The target was a protein adenylyltransferase, or possibly one domain of it.

Target sequence: MMKFNEIKQMLAEHKQELKDKFRVKEIGVFGSYIRGKETEKSDVDMLVEFYGPPGWEFIDLEDYLSNLIGVKVDLVMKTALKPRIGKHILREVQYI

Starting nanobody, numbered sequentially along the chain: EVQLVESGGGLVQAGGSLRLSCVASGIIDDFGAVAWYRQPPGNERDWVATIAYDIPNYADSVKGRFTVSRDNAKNTLYLQMNSLEPEDTATYYCWDYANKIWGQGTLVTVSS

Here is the predicted structure of the unmutated complex.
């Protein structure tokens, strides 16, 4: 089972590709993987911001990250969060 | 449970116009980042247009012919399609980035 530090390293190694191919401005991890509460079936929760309104990039990026990490990624778009509801996500997220 | 329901599809002649609607039902947070995709017969689903916080973005193939808009009071996403071409024939789906859900689709057929 992959741990947060391994996920962080893989994302860091691909950071330029995420920017160039998917227009990713910022990406981070939150949820069970940050808290060390993940199980073998846990999705990796990731928060993403793009440089503008995404087109094909969001859905393709979720699939790309899942294949890269080898675990299902649950991608959340930062600009789709309501400020009040997303407050706990924004406080716990660790950006790469 | 949130559901998206598209409507407005049908048969239209080339050069014609059609307006699609996508209505969100159930308890939904801000309907702020939403998109249209389409699936031509026998092909993969392709992105058409996105609107996020009143900023639209379009696939090159539809720029200048299609306009995406929304009415937040009605939780409704619109796609105005003008100057329709036979290549626009597809099932059109709406997508909500916040809830990560698809609608059921509405069929658009453009005849020559």
């Amino acid at each position: 089972m992959m741990k947060f530090n391994e996920i962080k390293q893989m994302l860091a190694e691909h950071k330029q590709e995420l920017k160039d191919k998917f227009r990713v401005k910022e990406i981070g991890v939150f949820g069970s993987y940050i808290r060390g509460k993940e199980t073998e079936k846990s999705d990796v929760d990731m928060l993403v911001e793009f440089y503008g309104p995404p087109g094909w990039e969001f859905i393709d990026l979720e699939d790309y990250l899942s294949n890269l990490i080898g675990v299902k990624v649950d991608l959340v778009m930062k600009t789709a969060l309501k400020p009040r509801i997303g407050k706990h996500i924004l406080r716990e997220v660790q950006y790469i | 449970e949130v559901q998206l329901v598209e409507s407005g599809g049908g048969l239209v002649q080339a050069g014609g116009s059609l307006r699609l609607s996508c209505v969100a039902s159930g308890i939904i947070d801000d309907f702020g980042a939403v998109a249209w995709y389409r699936q031509p017969p026998g092909n993969e689903r392709d992105w058409v247009a996105t609107i996020a916080y009143d900023i639209p973005n379009y696939a090159d193939s539809v720029k200048g012919r299609f306009t995406v808009s929304r009415d937040n009071a009605k939780n409704t996403l619109y796609l105005q399609m003008n100057s329709l071409e036979p290549e626009d024939t597809a099932t059109y789906y709406c997508w909500d980035y916040a809830n990560k859900i698809w609608g059921q689709g509405t069929l658009v057929t453009v005849s020559s």

All structures and outcomes here came from computational prediction, and none was measured in an assay.

## Round 1: positions 50 and 55

The binder's CDR2 received two swaps, threonine 50 to aspartate and isoleucine 55 to lysine. Thr50 had rested against target Pro54 and hydrogen-bonded to its backbone, while Ile55 lay against target Pro53. The result was predicted to be a looser binder than the starting design, which remained the current lead.

Neither new residue kept a steady contact, and binder Asn57 and Tyr97 lost hydrogen bonds to the same prolines. Charged groups may have been poorly accommodated here, although the swaps could not be judged separately.

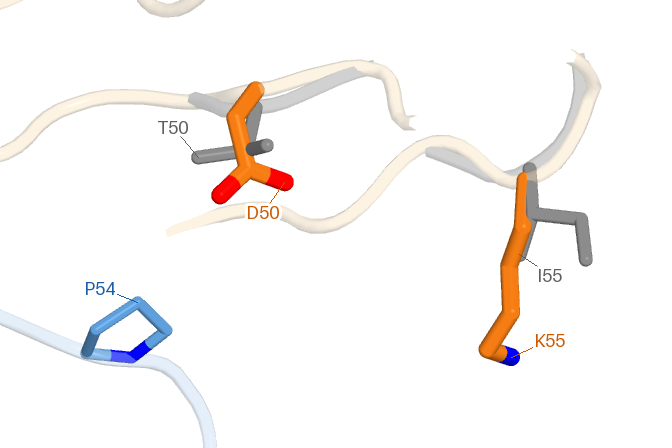
Threonine 50 to aspartate and isoleucine 55 to lysine near target Pro54, with the old binder laid onto the new pose (old side chains gray, new orange, target blue). Dashes in these pictures mark polar contacts in a single prediction; a bond that most other predictions lack is treated as absent in the text.

## Round 2: position 50

Threonine 50 to tyrosine changed the same partner of target Pro54, this time alone. The swap reduced predicted affinity.

Tyr50 leaned on target Pro53 without the hydrogen bond, while binder Ile55 and Asn57 lost their hold on that proline. The large ring probably could not occupy threonine's place without displacing its neighbours.

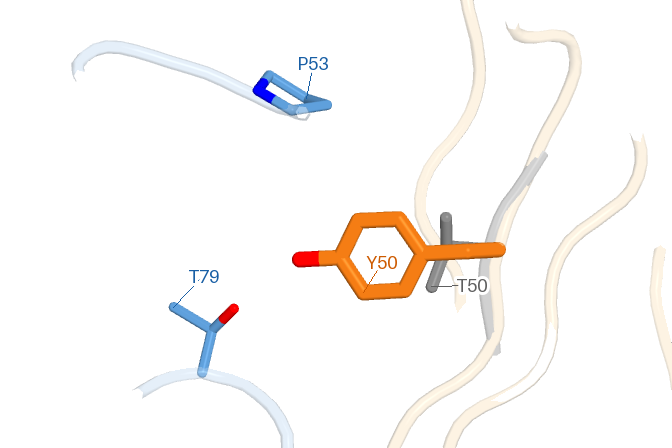
Threonine 50 to tyrosine with target Pro53 and Thr79, the old binder laid onto the new pose.

## Round 3: position 99

Asparagine 99 to glutamate altered a CDR3 residue with no steady target contact. Predicted affinity was gained, and the variant became the current lead.

Glu99 only grazed target Lys82. Attraction between their opposite charges was a plausible contribution, but so faint a contact left the explanation uncertain.

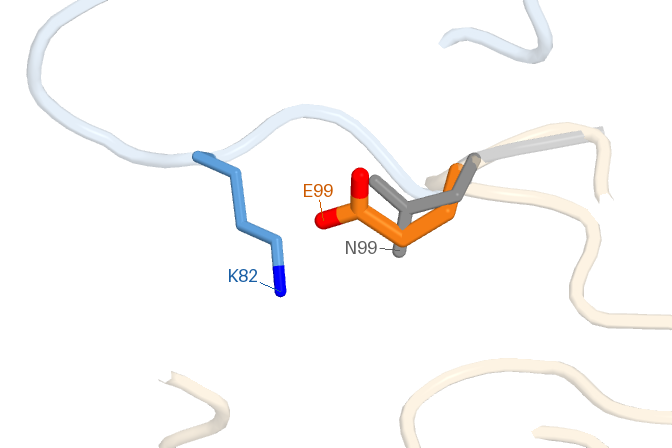
Asparagine 99 to glutamate beside target Lys82.

## Round 4: positions 98 and 100

Alanine 98 to valine was combined with lysine 100 to glutamate. Ala98 had touched target Ala80. Lys100 had lain along target Phe58, formed salt bridges with Glu62 and Asp74, and hydrogen-bonded to the Leu75 backbone. The variant was predicted to bind far less strongly than the current lead.

No reliable complex emerged. Placing a carboxylate between acidic target residues probably turned attraction into repulsion, though the bulkier valine may also have mattered.

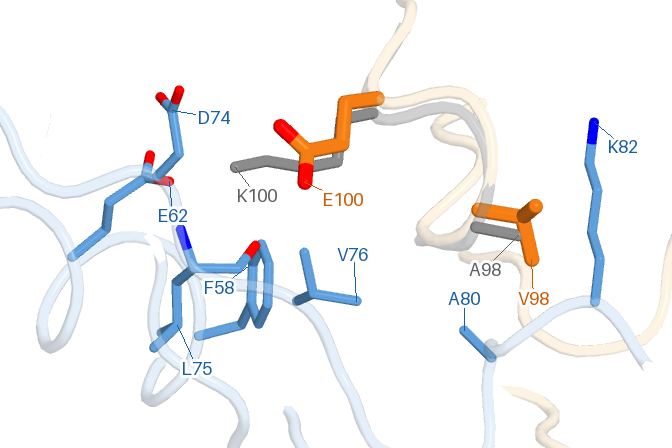
Lysine 100 to glutamate and alanine 98 to valine, with target residues including Phe58, Glu62, Asp74 and Ala80.

## Round 5: positions 34 and 99

Valine 34 to methionine accompanied glutamate 99 to tyrosine. Val34, in CDR1, had no steady target contact, and Glu99 had brushed target Lys82. Computationally, the variant bound comparably to the current lead, which was retained.

Neither new side chain engaged the target. Unless the swaps offset each other, a negative charge at position 99 was dispensable.

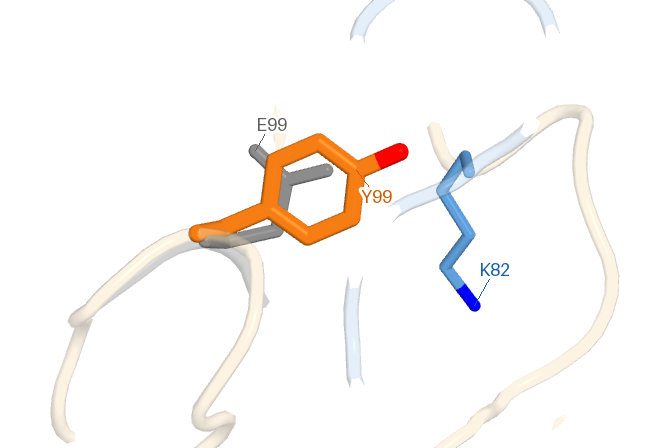
Glutamate 99 to tyrosine near target Lys82.

## Round 6: positions 50 and 97

Threonine 50 to isoleucine was paired with tyrosine 97 to asparagine. Thr50 had held target Pro54, while Tyr97, in CDR3, lay against target Pro54, Phe58 and Met77 and hydrogen-bonded to the Gly55 backbone. The result was modelled as a far looser binder than the current lead.

Its placement on the target was uncertain. Isoleucine lacked threonine's hydroxyl and asparagine lacked tyrosine's broad ring, so either loss could have been responsible.

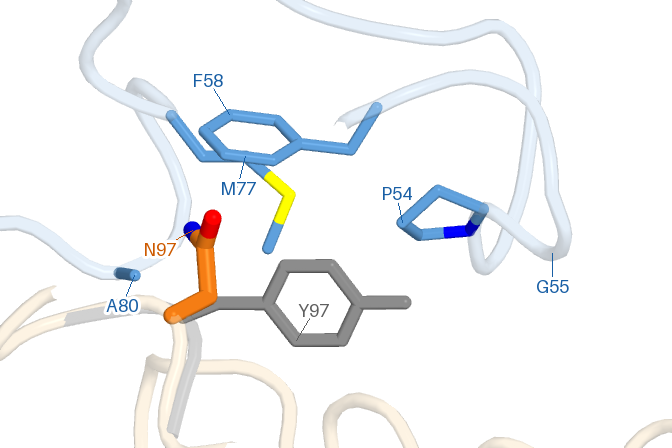
Tyrosine 97 to asparagine with target Pro54, Gly55, Phe58 and Met77, the variant laid onto the earlier pose.

## Round 7: positions 57 and 97

The next swaps were asparagine 57 to aspartate and tyrosine 97 to tryptophan. Asn57, in CDR2, had hydrogen-bonded to the backbone of target Pro53, and Tyr97 occupied the patch around target Phe58. Together they sharply reduced predicted affinity.

No dependable binding arrangement was found. Aspartate could not donate a hydrogen bond as asparagine had, and tryptophan offered a larger ring without a hydroxyl. Their separate effects were unresolved.

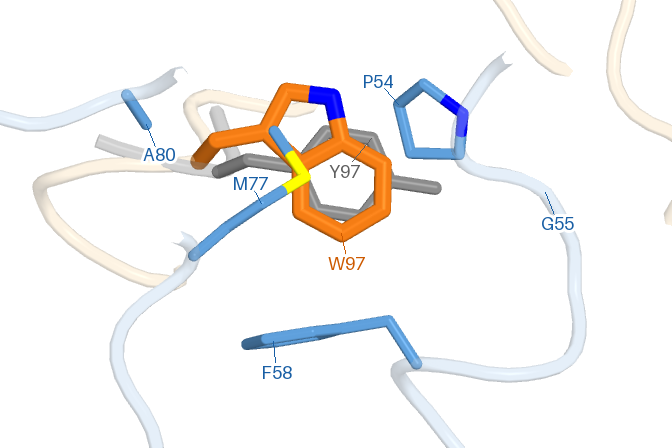
Tyrosine 97 to tryptophan with target Pro54, Gly55, Phe58 and Met77.

## Round 8: positions 32 and 57

Glycine 32 to leucine was made with asparagine 57 to alanine. Gly32, in CDR1, had no steady contact, whereas Asn57 bonded to the backbone of target Pro53. A large amount of predicted affinity was gained, and both swaps entered the current lead.

Leu32 and neighbouring Ala33 met target Ala80, Ala57 settled against target Pro53, and binder framework residues Tyr37 and Arg45 reached target Trp56. Broader nonpolar packing apparently outweighed the hydrogen bonds lost by position 57 and binder Tyr53, but neither swap could be credited alone.

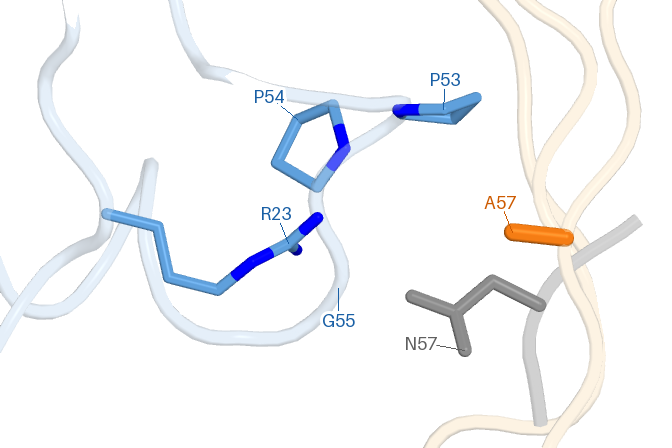
Asparagine 57 to alanine with target Arg23, Pro53, Pro54 and Gly55.

## Round 9: positions 56 and 100

Proline 56 to tyrosine was joined by lysine 100 to phenylalanine. Binder Pro56 had only skimmed target Pro53, while Lys100 bridged target Glu62 and Asp74. The variant was expected to bind much less strongly than the current lead.

The complex could not be modelled with confidence. Phenylalanine offered the acidic site no countercharge, and removing proline may also have loosened CDR2.

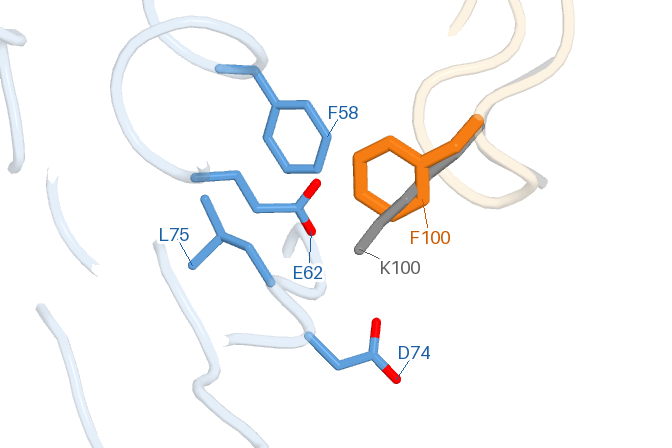
Lysine 100 to phenylalanine with target Phe58, Glu62, Asp74 and Leu75, the variant laid onto the earlier pose.

## Round 10: position 52

Alanine 52 to isoleucine enlarged a CDR2 side chain that touched target Pro53. Computationally, this binder compared unfavorably with the current lead.

Ile52 kept that contact and reached target Met77, but binder Tyr97 lost its bond to target Gly55, and binder Tyr53 and Trp102 lost packing. The added bulk seemed to disturb more than it contributed.

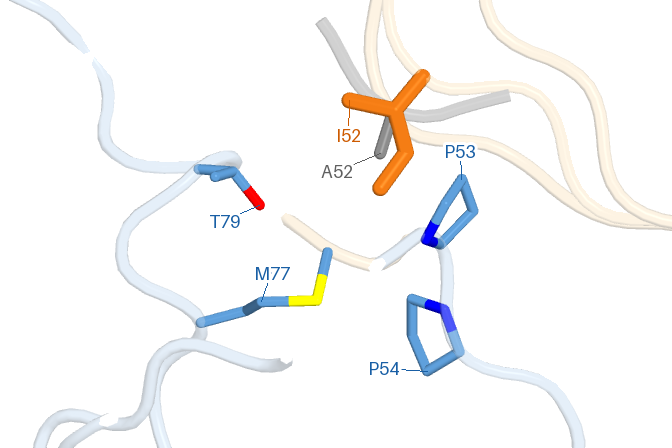
Alanine 52 to isoleucine with target Pro53, Pro54, Met77 and Thr79.

## Round 11: positions 55 and 57

Isoleucine 55 to arginine and alanine 57 to serine replaced residues that both rested on target Pro53. The result was predicted to be a looser binder than the current lead.

Both new residues still touched the proline, and Arg55 added a hydrogen bond to the backbone of target Tyr51. The contacts therefore did not explain the decline.

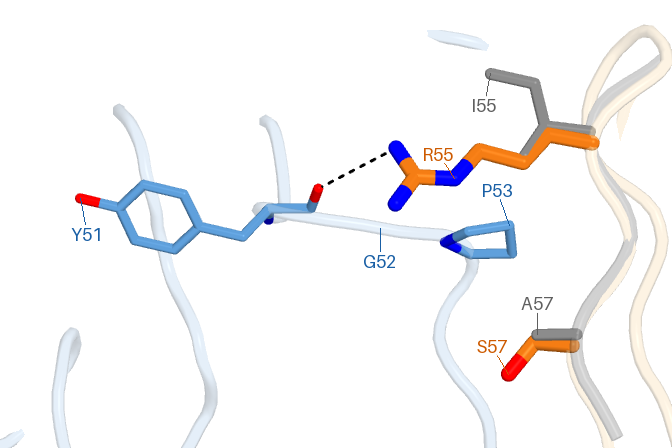
Isoleucine 55 to arginine and alanine 57 to serine with target Tyr51, Gly52 and Pro53.

## Round 12: positions 97 and 100

Tyrosine 97 to phenylalanine was tested with lysine 100 to histidine. Tyr97 now bonded to the backbone of target Pro54 as well as Gly55, and Lys100 paired with target Glu62 and Asp74. The swaps greatly reduced predicted affinity.

Phe97 preserved the ring's packing but lost its hydrogen bonds. His100 bonded to target Glu62 and the Leu75 backbone, yet formed no salt bridge. Packing evidently could not replace the hydroxyl, the positive charge, or both.

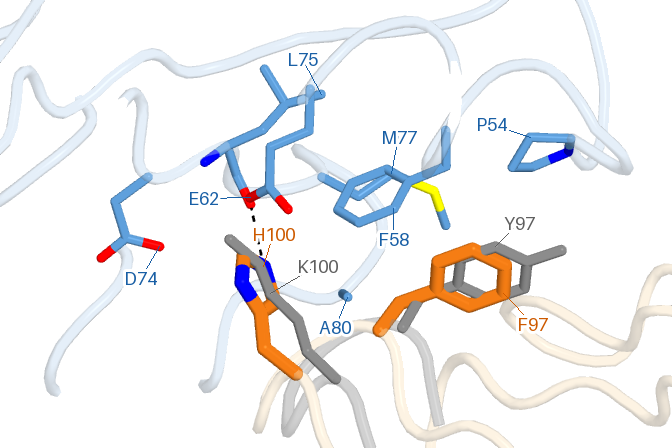
Lysine 100 to histidine and tyrosine 97 to phenylalanine, with target residues including Pro54, Phe58, Glu62 and Asp74.

## Round 13: position 50

Threonine 50 to leucine changed a residue nestled against target Pro53 and Pro54 and bonded to the latter's backbone. Much predicted affinity was lost.

The variant had no trustworthy placement. Together with the aspartate, tyrosine and isoleucine variants, this suggested that the site needed a compact hydrogen-bond donor.

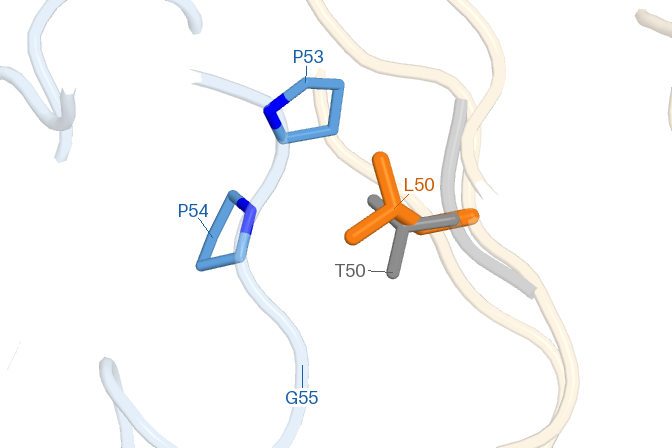
Threonine 50 to leucine with target Pro53, Pro54 and Gly55, the variant laid onto the earlier pose.

## Round 14: positions 28 and 100

Isoleucine 28 to glycine accompanied lysine 100 to valine. Ile28, in CDR1, had marginal contact with target Lys82, while Lys100 reached target Glu62, Asp74 and Leu75. The variant was predicted to bind far less strongly than the current lead.

No convincing complex formed in the model. Valine lacked both lysine's reach and its charge, the likelier cause, although glycine could have made CDR1 more mobile.

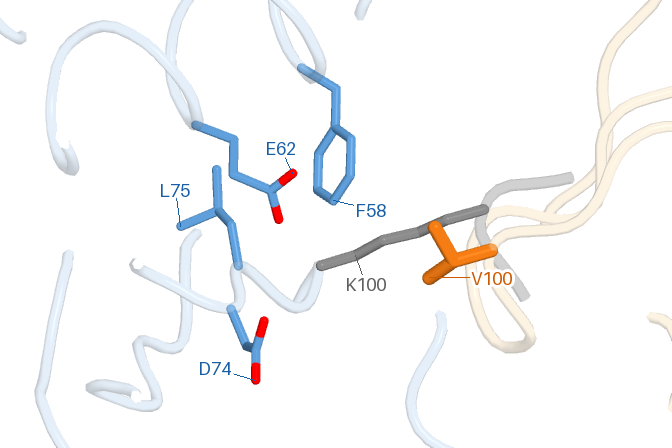
Lysine 100 to valine with target Phe58, Glu62, Asp74 and Leu75.

## Round 15: positions 32 and 97

Leucine 32 to proline was combined with tyrosine 97 to leucine. Leu32 had touched target Ala80, and Tyr97 spanned target Pro54, Gly55, Phe58 and Met77. Computationally, the variant bound much less favorably than the current lead.

Pro32 retained its contact, but Leu97 touched only target Met77, and binder Arg45 and Trp102 left target Trp56. This pointed mainly, though not conclusively, to the missing ring and hydroxyl.

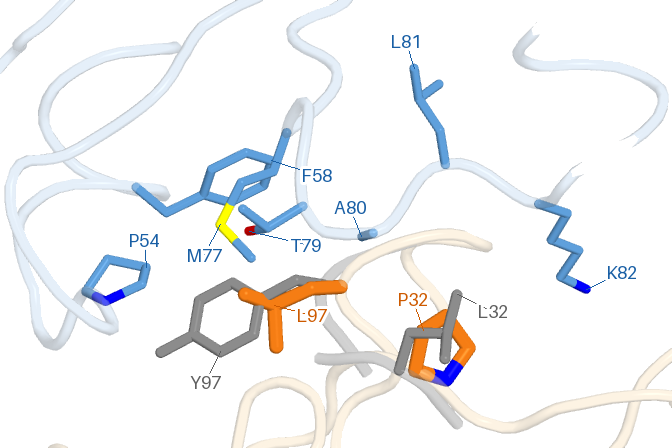
Tyrosine 97 to leucine and leucine 32 to proline, with target residues including Pro54, Phe58, Met77 and Ala80.

## Round 16: positions 53 and 55

Tyrosine 53 to glycine and isoleucine 55 to glutamate altered CDR2, where Tyr53 had leaned on target Thr79 and Ile55 on target Pro53. The result was modelled as a tighter binder and became the current lead.

Gly53 made no steady contact, Glu55 still lay against the proline, and binder Trp95 left target Phe58. These contacts did not account for the gain. Glycine may have relaxed the loop, or the negative charge may have helped.

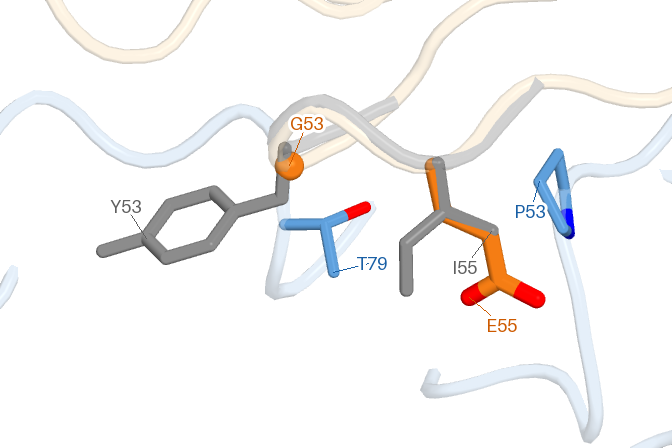
Isoleucine 55 to glutamate and tyrosine 53 to glycine with target Pro53 and Thr79.

## Round 17: positions 32 and 57

Leucine 32 to asparagine was paired with alanine 57 to asparagine. Leu32 by now had no steady contact, while Ala57 touched target Pro53. The swaps reduced predicted affinity.

Asn32 hydrogen-bonded to the backbone of target Thr79, and Asn57 to that of target Pro53. These bonds may not have repaid the cost of stripping water from the amides, consistent with the preference for nonpolar residues in round 8.

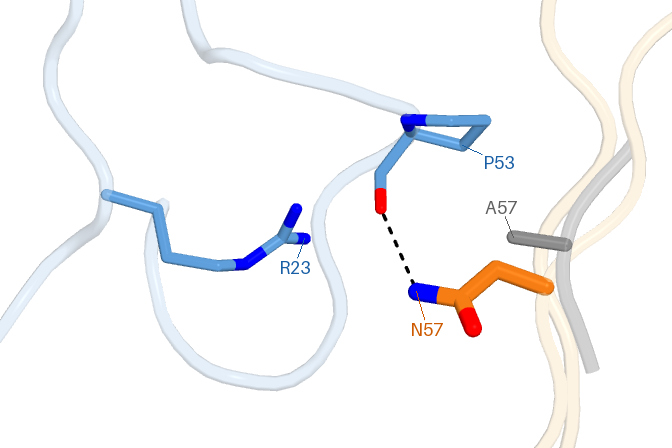
Alanine 57 to asparagine with target Arg23 and Pro53.

## Round 18: positions 31 and 97

Phenylalanine 31 to alanine was made with tyrosine 97 to aspartate. Phe31, in CDR1, had no steady target contact, whereas Tyr97 covered target Pro54, Phe58 and Met77. The loss of predicted affinity was large.

The binder's position could not be established. A short, charged side chain probably suited that nonpolar patch poorly, though Phe31 may also have supported its own loop.

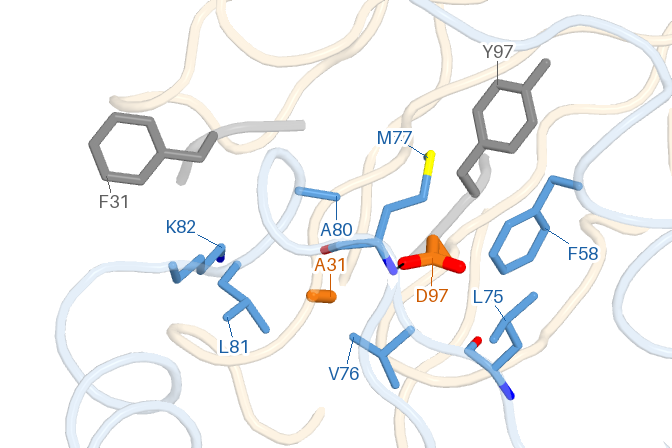
Tyrosine 97 to aspartate and phenylalanine 31 to alanine, with target residues including Phe58, Met77 and Ala80.

## Round 19: position 97

Tyrosine 97 to tryptophan was tested alone, replacing the ring that lay on target Pro54, Phe58 and Met77 and bonded to the Pro54 and Gly55 backbone. The variant was predicted to bind far less strongly than the current lead.

Trp97 kept the packing but not the hydrogen bonds, and binder Thr50, Trp95 and Trp102 each lost contact with part of the target. The site appeared to require tyrosine's particular size and hydroxyl.

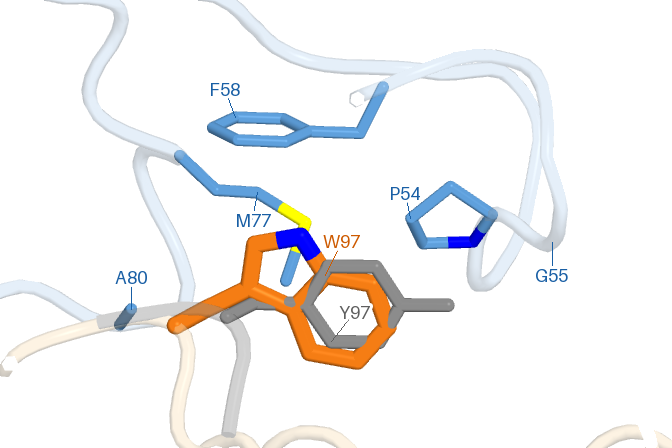
Tyrosine 97 to tryptophan with target Pro54, Gly55, Phe58 and Met77.

## The final design and the target's preferences

The best design came from round 16 and was predicted to bind far better than the start, with a confidently modelled interface. It carried Leu32, Gly53, Glu55, Ala57 and Glu99, the last now forming a salt bridge with target Lys82.

Final sequence: EVQLVESGGGLVQAGGSLRLSCVASGIIDDFLAVAWYRQPPGNERDWVATIAGDEPAYADSVKGRFTVSRDNAKNTLYLQMNSLEPEDTATYYCWDYAEKIWGQGTLVTVSS

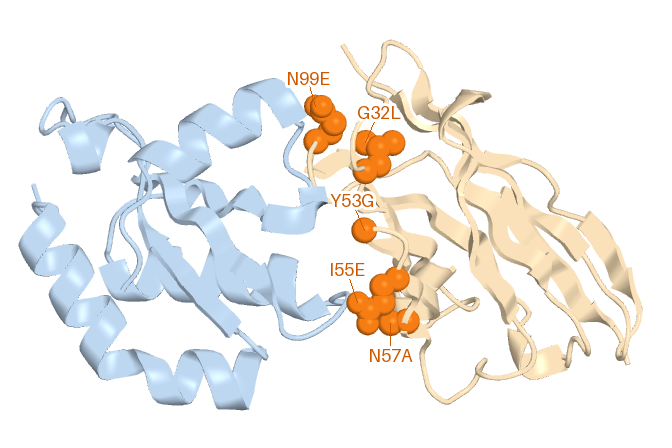
The final complex, with the target pale blue, the binder pale orange and side chains differing from the start as orange spheres.

The predictions favored keeping binder Thr50, Tyr97 and Lys100. Thr50 supplied a small hydroxyl-bearing side chain for the target's Pro54 backbone. Tyr97 combined a ring for target Pro54, Phe58 and Met77 with hydrogen bonds to the Pro54 and Gly55 backbone. Lys100 brought a long, positively charged side chain to target Glu62 and Asp74, although its replacements were never tested alone. Binder Tyr37, Arg45, Trp47, Trp95 and Trp102 covered target Gly55, Trp56 and Ile59, but were never varied.

Around target Pro53, the predictions favored alanine at binder positions 52 and 57 and glutamate at 55, together with leucine at 32 and glycine at 53. Of these, only position 52 was tested in isolation. Glutamate at 99 was helpful but apparently replaceable. The changes to avoid were added bulk at 50 or 52, any tested replacement of Tyr97, loss of the charge at 100 and, more tentatively, basic residues at 55. Extra hydrogen bonds at the edge of the interface did not ensure better predicted binding.